Redesigning a nanobody against a DUF2750 domain-containing protein

The target is a DUF2750 domain-containing protein from Flavobacteriales: MKVVNRGYIYVEPKQAFCDWAKQHDPEFDFDESDDLEGNLYLIEEDFFEYEPLIESHFKKIMKNECLAVVDSDDDYPKPTLELFLEWFTVRIGSSVFDTQKTDLESDKL

The starting nanobody, numbered sequentially along its chain, was: DVQLQASGGGSVQAGGSLRLSCVASQNIYKFEQMGWYRQVPGSQRERVALIIRNVQFLAGSVEGRFTISRDNAKNSIYLQMNNLKPEDSAVYYCRAKRFSLYWGQGTQVTVSS

Backbone model:
């Protein structure tokens, strides 16, 4: 078992995000009640309080989530923390464990 | 909901090639992930190849022999399998993530000595 020197923010769509997405992507037909899979974002491992950490990252996260639905930064609302928490269930943790023997692989998008 | 249809399996001699196709029921350009898994009887499904956004990952056991590709115009991904070995014999499944996980039906690949 390995420990990874990262924390995480898990983000899963709520109904408000789904309602917005249906208005902007004709192929989007999901609701919160569908078995939706959230995304896990690795963040810095060393933090004392969750709110400043969410404030540091929520704009980048909201951008990534909204660009799965629309094509341009102009097509989704400007991120605010209030809107972010209305649109997503957010869970934060400071421990990441890796069960695999091989090292993580990563590439730039 | 997303439907996936895998095809292109068959029987081939060791050293041969096959090309698997997976067609989605909608445009795939926004899909978070697509890829191929395989399973032999009595084992868990194992990952063979993934496309995450524009990044491709191959399992070590197939690197250099298999290639994954995407054709957005045809809503399809492909697995080109070269230099096939008997240990590549399995049922191959395509998988996609579009907010949820979707699996295609399997296609059998059989590689004989």
């Amino acid at each position: 078992m390995k420990v990874v020197n990262r924390g995480y923010i898990y983000v899963e769509p709520k109904q408000a995000f789904c309602d917005w997405a249906k208005q902007h992507d004709p192929e989007f037909d999901f609701d919160e009640s569908d078995d939706l899979e959230g995304n896990l974002y690795l963040i810095e491992e060393d933090f004392f309080e969750y709110e400043p950490l969410i404030e540091s990252h929520f704009k980048k996260i909201m951008k990534n989530e909204c660009l799965a639905v629309v094509d341009s930064d102009d097509d989704y609302p400007k991120p605010t923390l209030e809107l972010f928490l209305e649109w997503f269930t957010v869970r934060i943790g400071s421990s990441v464990f890796d069960t695999q023997k091989t090292d993580l692989e990563s590439d730039k998008l | 909901d997303v439907q996936l249809q895998a095809s292109g399996g068959g029987s081939v001699q060791a050293g041969g090639s096959l090309r698997l196709s997976c067609v989605a029921s909608q445009n795939i350009y926004k899909f978070e992930q697509m890829g191929w898994y395989r399973q032999v009887p009595g084992s868990q499904r194992e990952r063979v190849a993934l496309i995450i956004r524009n990044v491709q990952f191959l399992a070590g056991s197939v690197e250099g022999r298999f290639t994954i590709s995407r054709d957005n115009a045809k809503n399809s991904i492909y697995l080109q399998m070269n230099n096939l070995k008997p240990e590549d014999s399995a049922v191959y499944y395509c998988r996609a993530k579009r907010f949820s996980l979707y699996w295609g039906q399997g296609t059998q690949v059989t590689v004989s000595s």

All structures and changes in binding described here were predicted by computer, and none was measured in the lab.

The first variant, Arg53Gly + Val55Met, was predicted to be deleterious. Both positions lie in the nanobody's CDR2 loop. Arg53 had hydrogen-bonded to the target's Asn64 and rested against its Leu109, while Val55 had touched its Asp107. The variant could not be placed reliably on the target. Glycine has no side chain to take over from arginine, a plausible cost, though the methionine may also have mattered. The starting design remained the baseline.

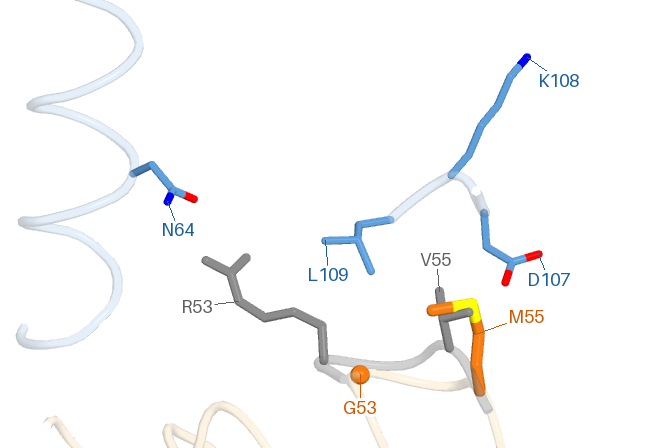
Arg53Gly + Val55Met near target Asn64, Asp107 and Leu109, with old side chains in gray, new ones in orange and target residues in blue. Dashes in these pictures mark polar contacts in a single prediction; some don't hold up in repeat predictions, and the text doesn't count them.

Phe57Met + Tyr102Ser scored below the baseline. Phe57 in CDR2 had only grazed the target's Asp107, and Tyr102 in CDR3 had only grazed its Phe30. The variant's binding mode was uncertain, and such light contacts did not explain the decline.

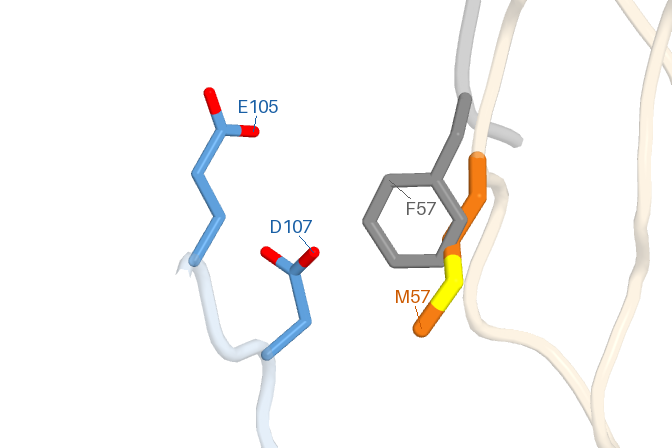
Phe57Met beside target Glu105 and Asp107.

For Phe99His, the predicted effect was negative. Phe99, in CDR3, had nestled among the target's Phe17, Phe28 and Phe30, with its backbone hydrogen-bonded to that of target Glu37. No dependable complex emerged with histidine, whose smaller, more polar ring probably suited this hydrophobic pocket less well.

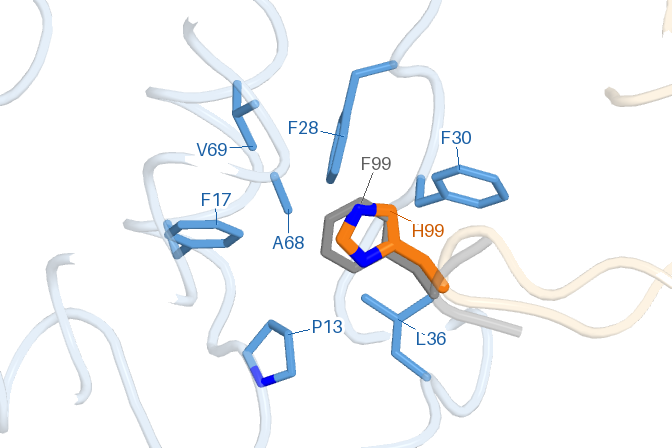
Phe99His among target Phe17, Phe28 and Phe30.

Phe57Tyr was predicted to be neutral and was not kept. The phenylalanine had brushed the target's Asp107, and the tyrosine made no consistent contact, so the added hydroxyl apparently found nothing useful to do.

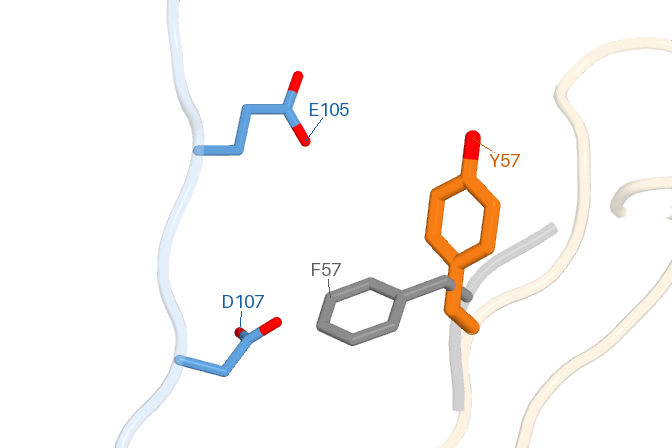
Phe57Tyr with target Glu105 and Asp107.

Arg53Lys + Tyr102Pro was expected to be a weaker binder, and its position on the target was unresolved. Lysine kept the positive charge but may not have reproduced arginine's hydrogen bond to target Asn64. Proline, which restricts the backbone and lacks an amide hydrogen, could equally have disturbed CDR3.

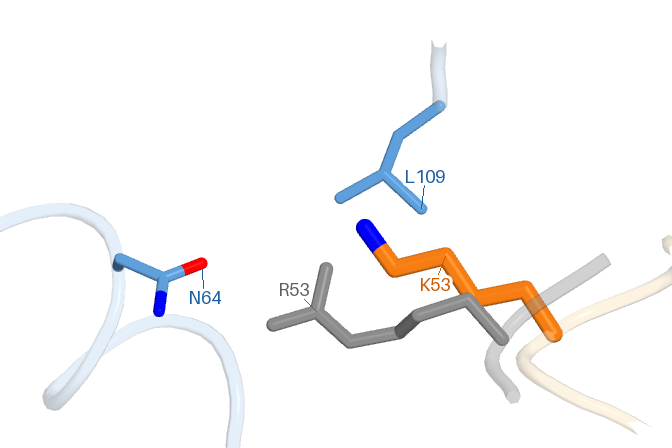
Arg53Lys overlaid on the baseline complex, near target Asn64 and Leu109.

Predicted affinity was lower for Arg98Lys + Phe99Gln + Tyr102Thr, all in CDR3. Arg98 had formed a salt bridge with the target's Asp25, lain against its Phe30 and hydrogen-bonded to the backbone of its Ala68. The variant had no trustworthy placement. Putting polar glutamine into the aromatic pocket was a likely problem, given the histidine result, but the three replacements could not be separated.

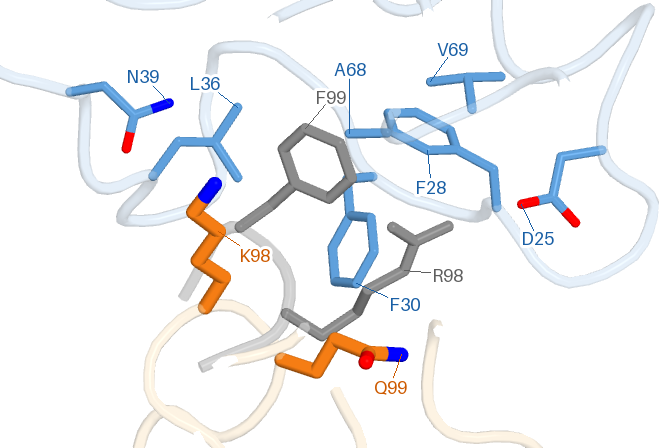
Arg98Lys + Phe99Gln overlaid on the baseline complex, with target Asp25, Phe28, Phe30 and Ala68.

Lys30Arg + Lys97Arg scored above the baseline and took its place. In CDR1, Lys30 had formed a salt bridge with target Asp71 and hydrogen-bonded to the backbone of target Leu67 and Val70. Arg30 kept the salt bridge, bonded to the backbone of target Val69 and leaned on target Ala68 and Val69. In CDR3, Arg97 preserved the lysine's salt bridge to target Glu37 and hydrogen bond to target Asn39, and added bonds to the backbone of target Glu37 and Gly38. Arginine's broad guanidinium group can serve several acceptors at once, which may have helped at either site.

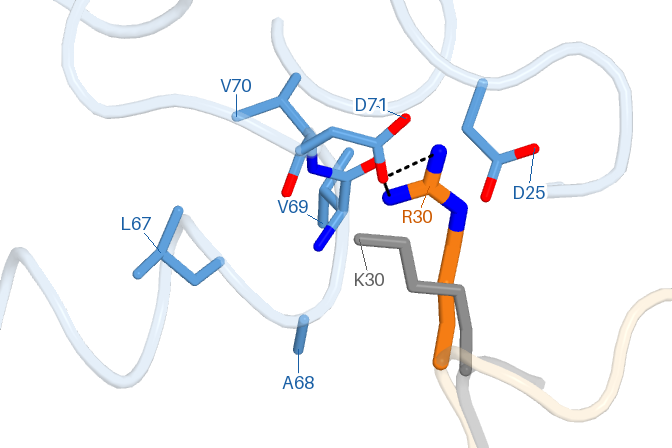
Lys30Arg beside target Ala68, Val69, Val70 and Asp71.

Phe99Tyr was predicted to be beneficial and joined the baseline. Like the phenylalanine, the tyrosine sat against the target's Pro13, Phe28 and Phe30 and kept the backbone bond to its Glu37, but it touched target Leu36 in place of Phe17. The pocket evidently accepted a hydroxyl on a full six-membered ring, although this small rearrangement did not clearly explain the gain.

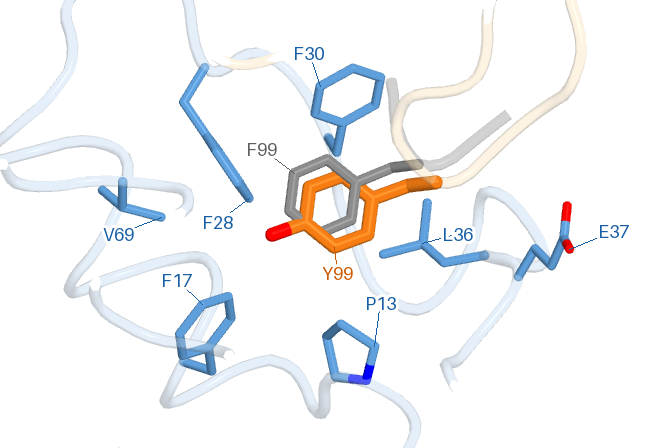
Phe99Tyr among target Pro13, Phe17, Phe28, Phe30 and Leu36.

Tyr29Arg + Arg98Thr + Ser100Lys was expected to be a stronger binder, and all three replacements were carried forward. In CDR1, Tyr29 had skimmed target Asp71, and Arg29 found no regular partner in this model. Thr98 gave up the arginine's polar contacts but still touched target Phe30. Next along in CDR3, Ser100 had made no lasting contact, whereas Lys100 stretched across the target's Phe30 and Leu36, hydrogen-bonded to the backbone of its Asp29 and formed a salt bridge with its Asp34. The nanobody's Arg30 also moved from target Val69 toward Glu27, Phe28 and Asp29. Lysine's greasy stem and charged tip seemed well matched to this loop, but its contribution was not isolated.

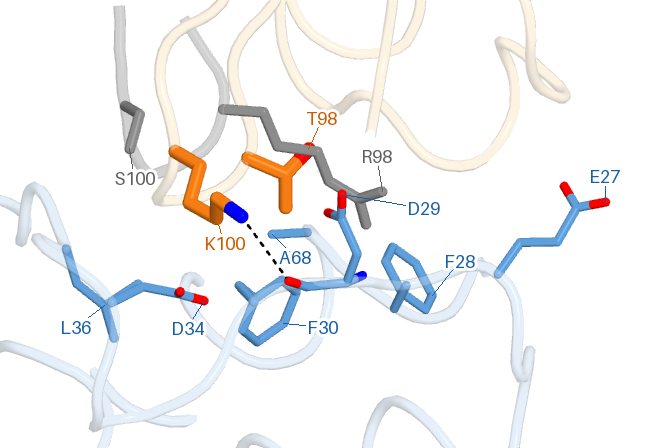
Arg98Thr + Ser100Lys beside target Asp29, Phe30, Asp34 and Leu36.

Glu32Ile + Arg53Ile scored far below the baseline. Glu32, in CDR1, had rested on target Ala68, while Ile32 only just reached target Asn39. Arg53 had by now been hydrogen-bonding to both the side chain and backbone of target Asn64 and touching target Leu67. Isoleucine's side chain cannot make such bonds, and it lay against target Leu109 instead. The nanobody shifted, and its Arg30 traded a salt bridge with target Asp29 for one with Asp25. Losing the hold on the Asn64 helix may have allowed the shift.

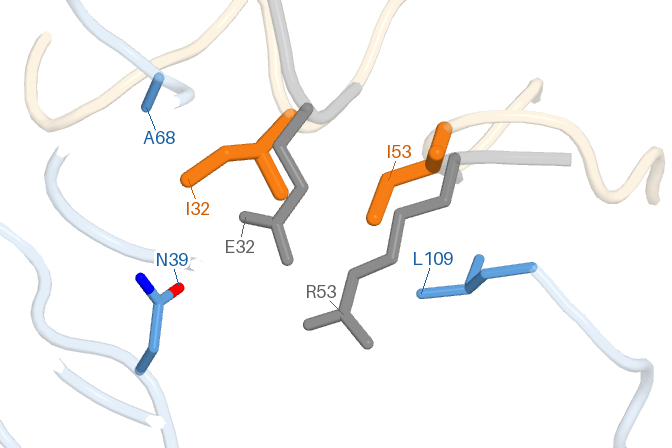
Glu32Ile + Arg53Ile with target Asn39, Ala68 and Leu109, the baseline nanobody overlaid on the variant's pose.

The predicted effect of Arg30Met + Arg97Asn was strongly negative. Met30 touched target Phe30 but lacked the arginine's salt bridge to target Asp29 and its bond to the backbone of target Glu27. The short Asn97 scarcely reached target Glu37, losing the whole polar network there, and the nanobody's Lys100 also parted from target Asp34. Removing two positive charges facing such an acidic surface was the likely cause.

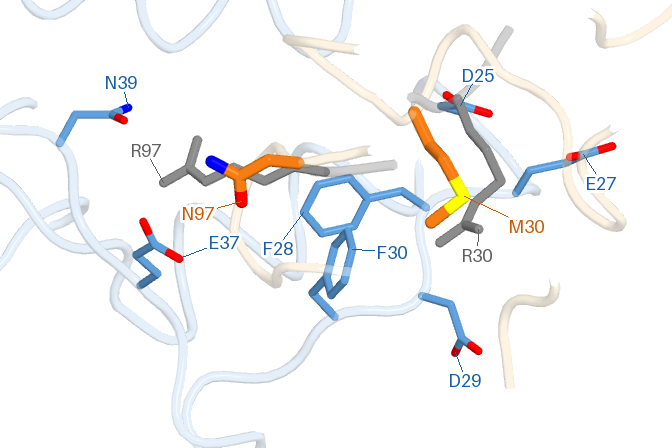
Arg30Met + Arg97Asn near target Glu27, Asp29, Phe30, Glu37 and Asn39.

Predicted affinity was much lower for Arg30Asp + Tyr99Phe + Lys100Asn, which yielded no credible complex. Asp30 put a negative charge where arginine had faced target Glu27 and Asp29, and Asn100 could not form a salt bridge with target Asp34. Phe99 lacked the hydroxyl of Tyr99, which in this baseline hydrogen-bonded to target Glu65. Since phenylalanine had been tolerated earlier, the charge changes were the stronger suspects.

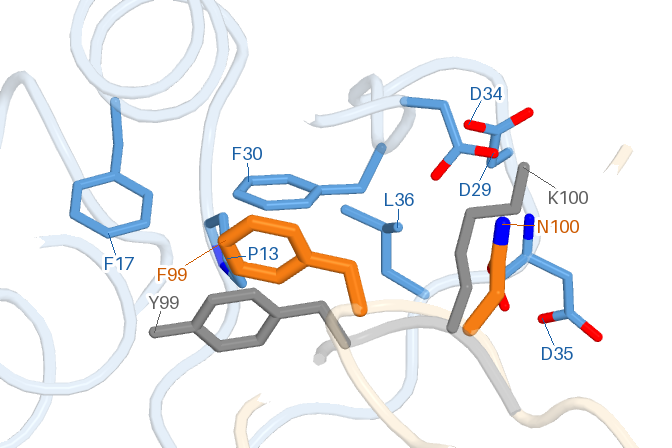
Tyr99Phe + Lys100Asn overlaid on the baseline complex, with target Pro13, Phe17, Phe30 and Asp34.

Val55Glu + Tyr102Ser scored about level with the baseline, which stayed unchanged. Glu55 leaned on target Leu109 just as valine had. Ser102 lost a hydrogen bond that Tyr102 had by then formed with target Asp29. Unless the two effects cancelled, neither side chain was critical in this design.

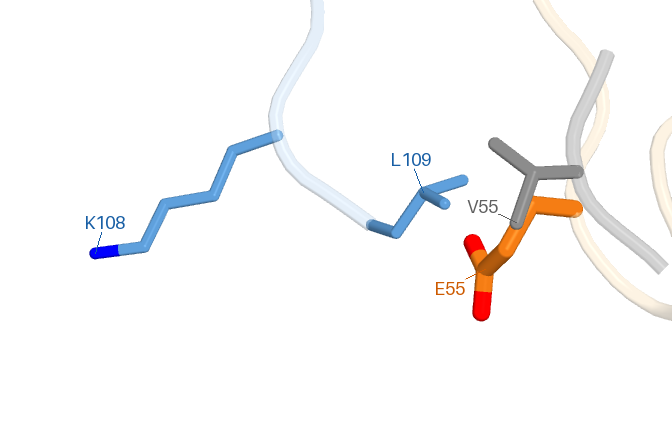
Val55Glu next to target Lys108 and Leu109.

Arg53His was predicted to be strongly deleterious. The shorter histidine lost arginine's contacts with target Asn64 and Leu67 and settled against target Leu109, which the nanobody's Ile52 no longer touched. As in the variant with Ile53, the nanobody's Arg30 switched from target Asp29 to Asp25. A change in CDR2 thus appeared to unsettle CDR1 as well.

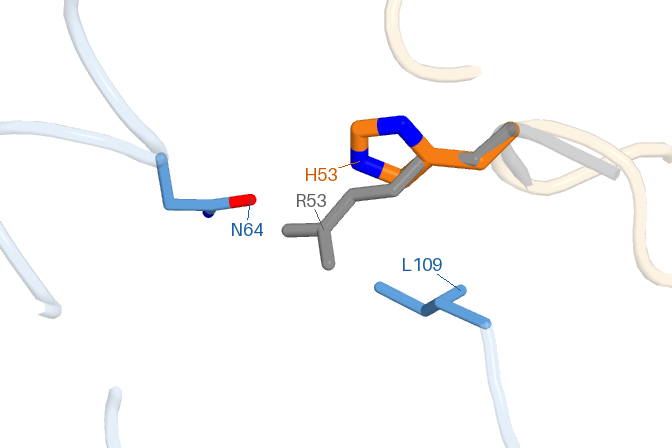
Arg53His with target Asn64 and Leu109, the baseline nanobody overlaid on the variant's pose.

For Arg53His + Phe57Ile, the predicted effect was positive, and the pair entered the baseline. This time His53 lay against target Asn64 and Leu67, though without arginine's hydrogen bonds. Phe57 had been touching target Asp107 and Leu109, while Ile57 touched only Asp107. Phe57Ile was the sole difference from the previous variant, so it reversed the predicted effect of histidine, perhaps because a smaller side chain let CDR2 settle against the helix. Contact with that helix may therefore have mattered more than the hydrogen bonds themselves. Ile57 was never tried alongside Arg53.

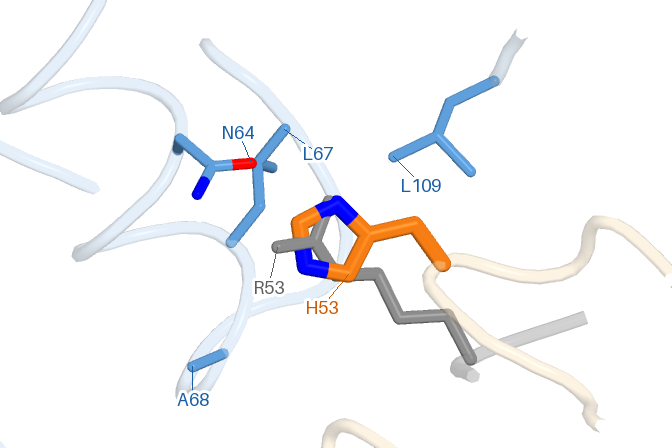
Arg53His beside target Asn64, Leu67, Ala68 and Leu109.

Glu32Phe was expected to be a weaker binder. The ring kept the contact with target Ala68 and added one with target Asn39, but other contacts suffered. The nanobody's Ile52 left target Leu109, its framework Arg47 lost a salt bridge to target Asp107, and its Asp1 came close to the like-charged target Asp29. The bulky ring may have nudged the nanobody out of its preferred fit.

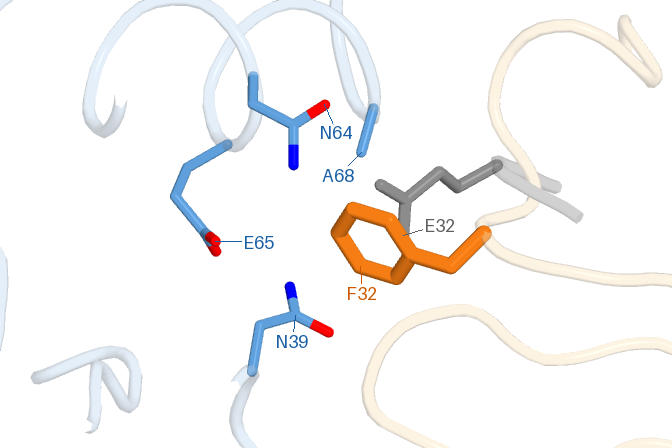
Glu32Phe among target Asn39, Asn64, Glu65 and Ala68.

Arg97Tyr scored below the baseline. Tyrosine still lay against target Glu37 and hydrogen-bonded to target Asn39, but the salt bridge and the bonds to the backbone of target Glu37 and Gly38 were gone. The nanobody's Thr98 and Lys100 also lost touch with target Phe30. Length and a hydroxyl apparently could not substitute for a charged guanidinium group.

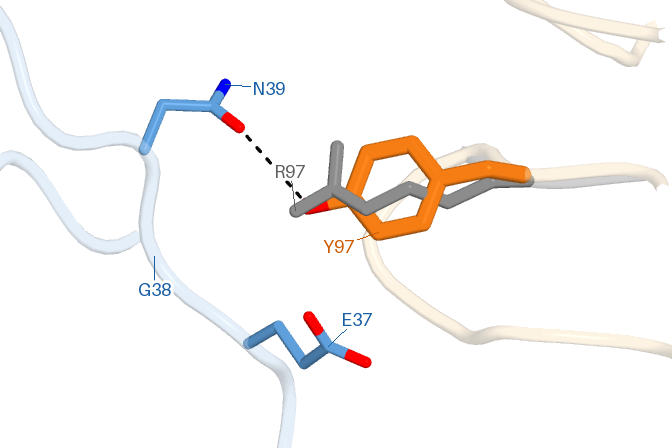
Arg97Tyr beside target Glu37, Gly38 and Asn39.

The best design overall was the baseline reached with Arg53His + Phe57Ile, which also carried Tyr29Arg + Lys30Arg + Lys97Arg + Arg98Thr + Phe99Tyr + Ser100Lys. Its predicted affinity was much higher than that of the starting nanobody, and its interface was modelled with confidence. Its sequence was: DVQLQASGGGSVQAGGSLRLSCVASQNIRRFEQMGWYRQVPGSQRERVALIIHNVQILAGSVEGRFTISRDNAKNSIYLQMNNLKPEDSAVYYCRARTYKLYWGQGTQVTVSS

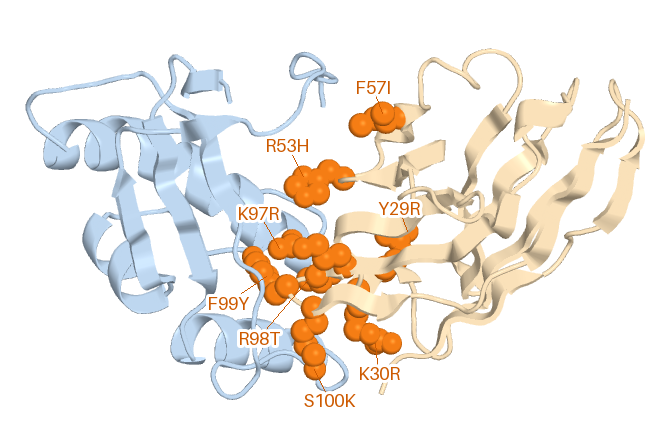
The final complex, with the target in pale blue, the nanobody in pale orange and side chains that differ from the start as orange spheres.

For this target, the predictions favored an aromatic anchor surrounded by positive charges, with CDR3 carrying much of the interface. Nanobody position 99 did best with tyrosine, which in the final model sat among the target's Pro13, Phe17, Phe30 and Leu36 and hydrogen-bonded to its Glu65. Arginine at 97 engaged target Glu37, Gly38 and Asn39, lysine at 100 reached target Asp34, and a small threonine sufficed between them at 98. In CDR1, the favored design had Arg29 paired with target Asp71 and Arg30 against target Glu27 and Phe28. In CDR2, the predictions favored keeping position 53 against target Asn64 and Leu67, either with arginine or with histidine accompanied by Ile57.

The predictions argued against smaller polar residues at 99, uncharged residues at 97, a bulky ring at 32 and histidine at 53 while Phe57 remained. Variants that removed the positive charge at 30 or 100 also scored poorly, though always in combination with other replacements. Positions 55 and 102 looked more forgiving, at least for glutamate and serine in the later design.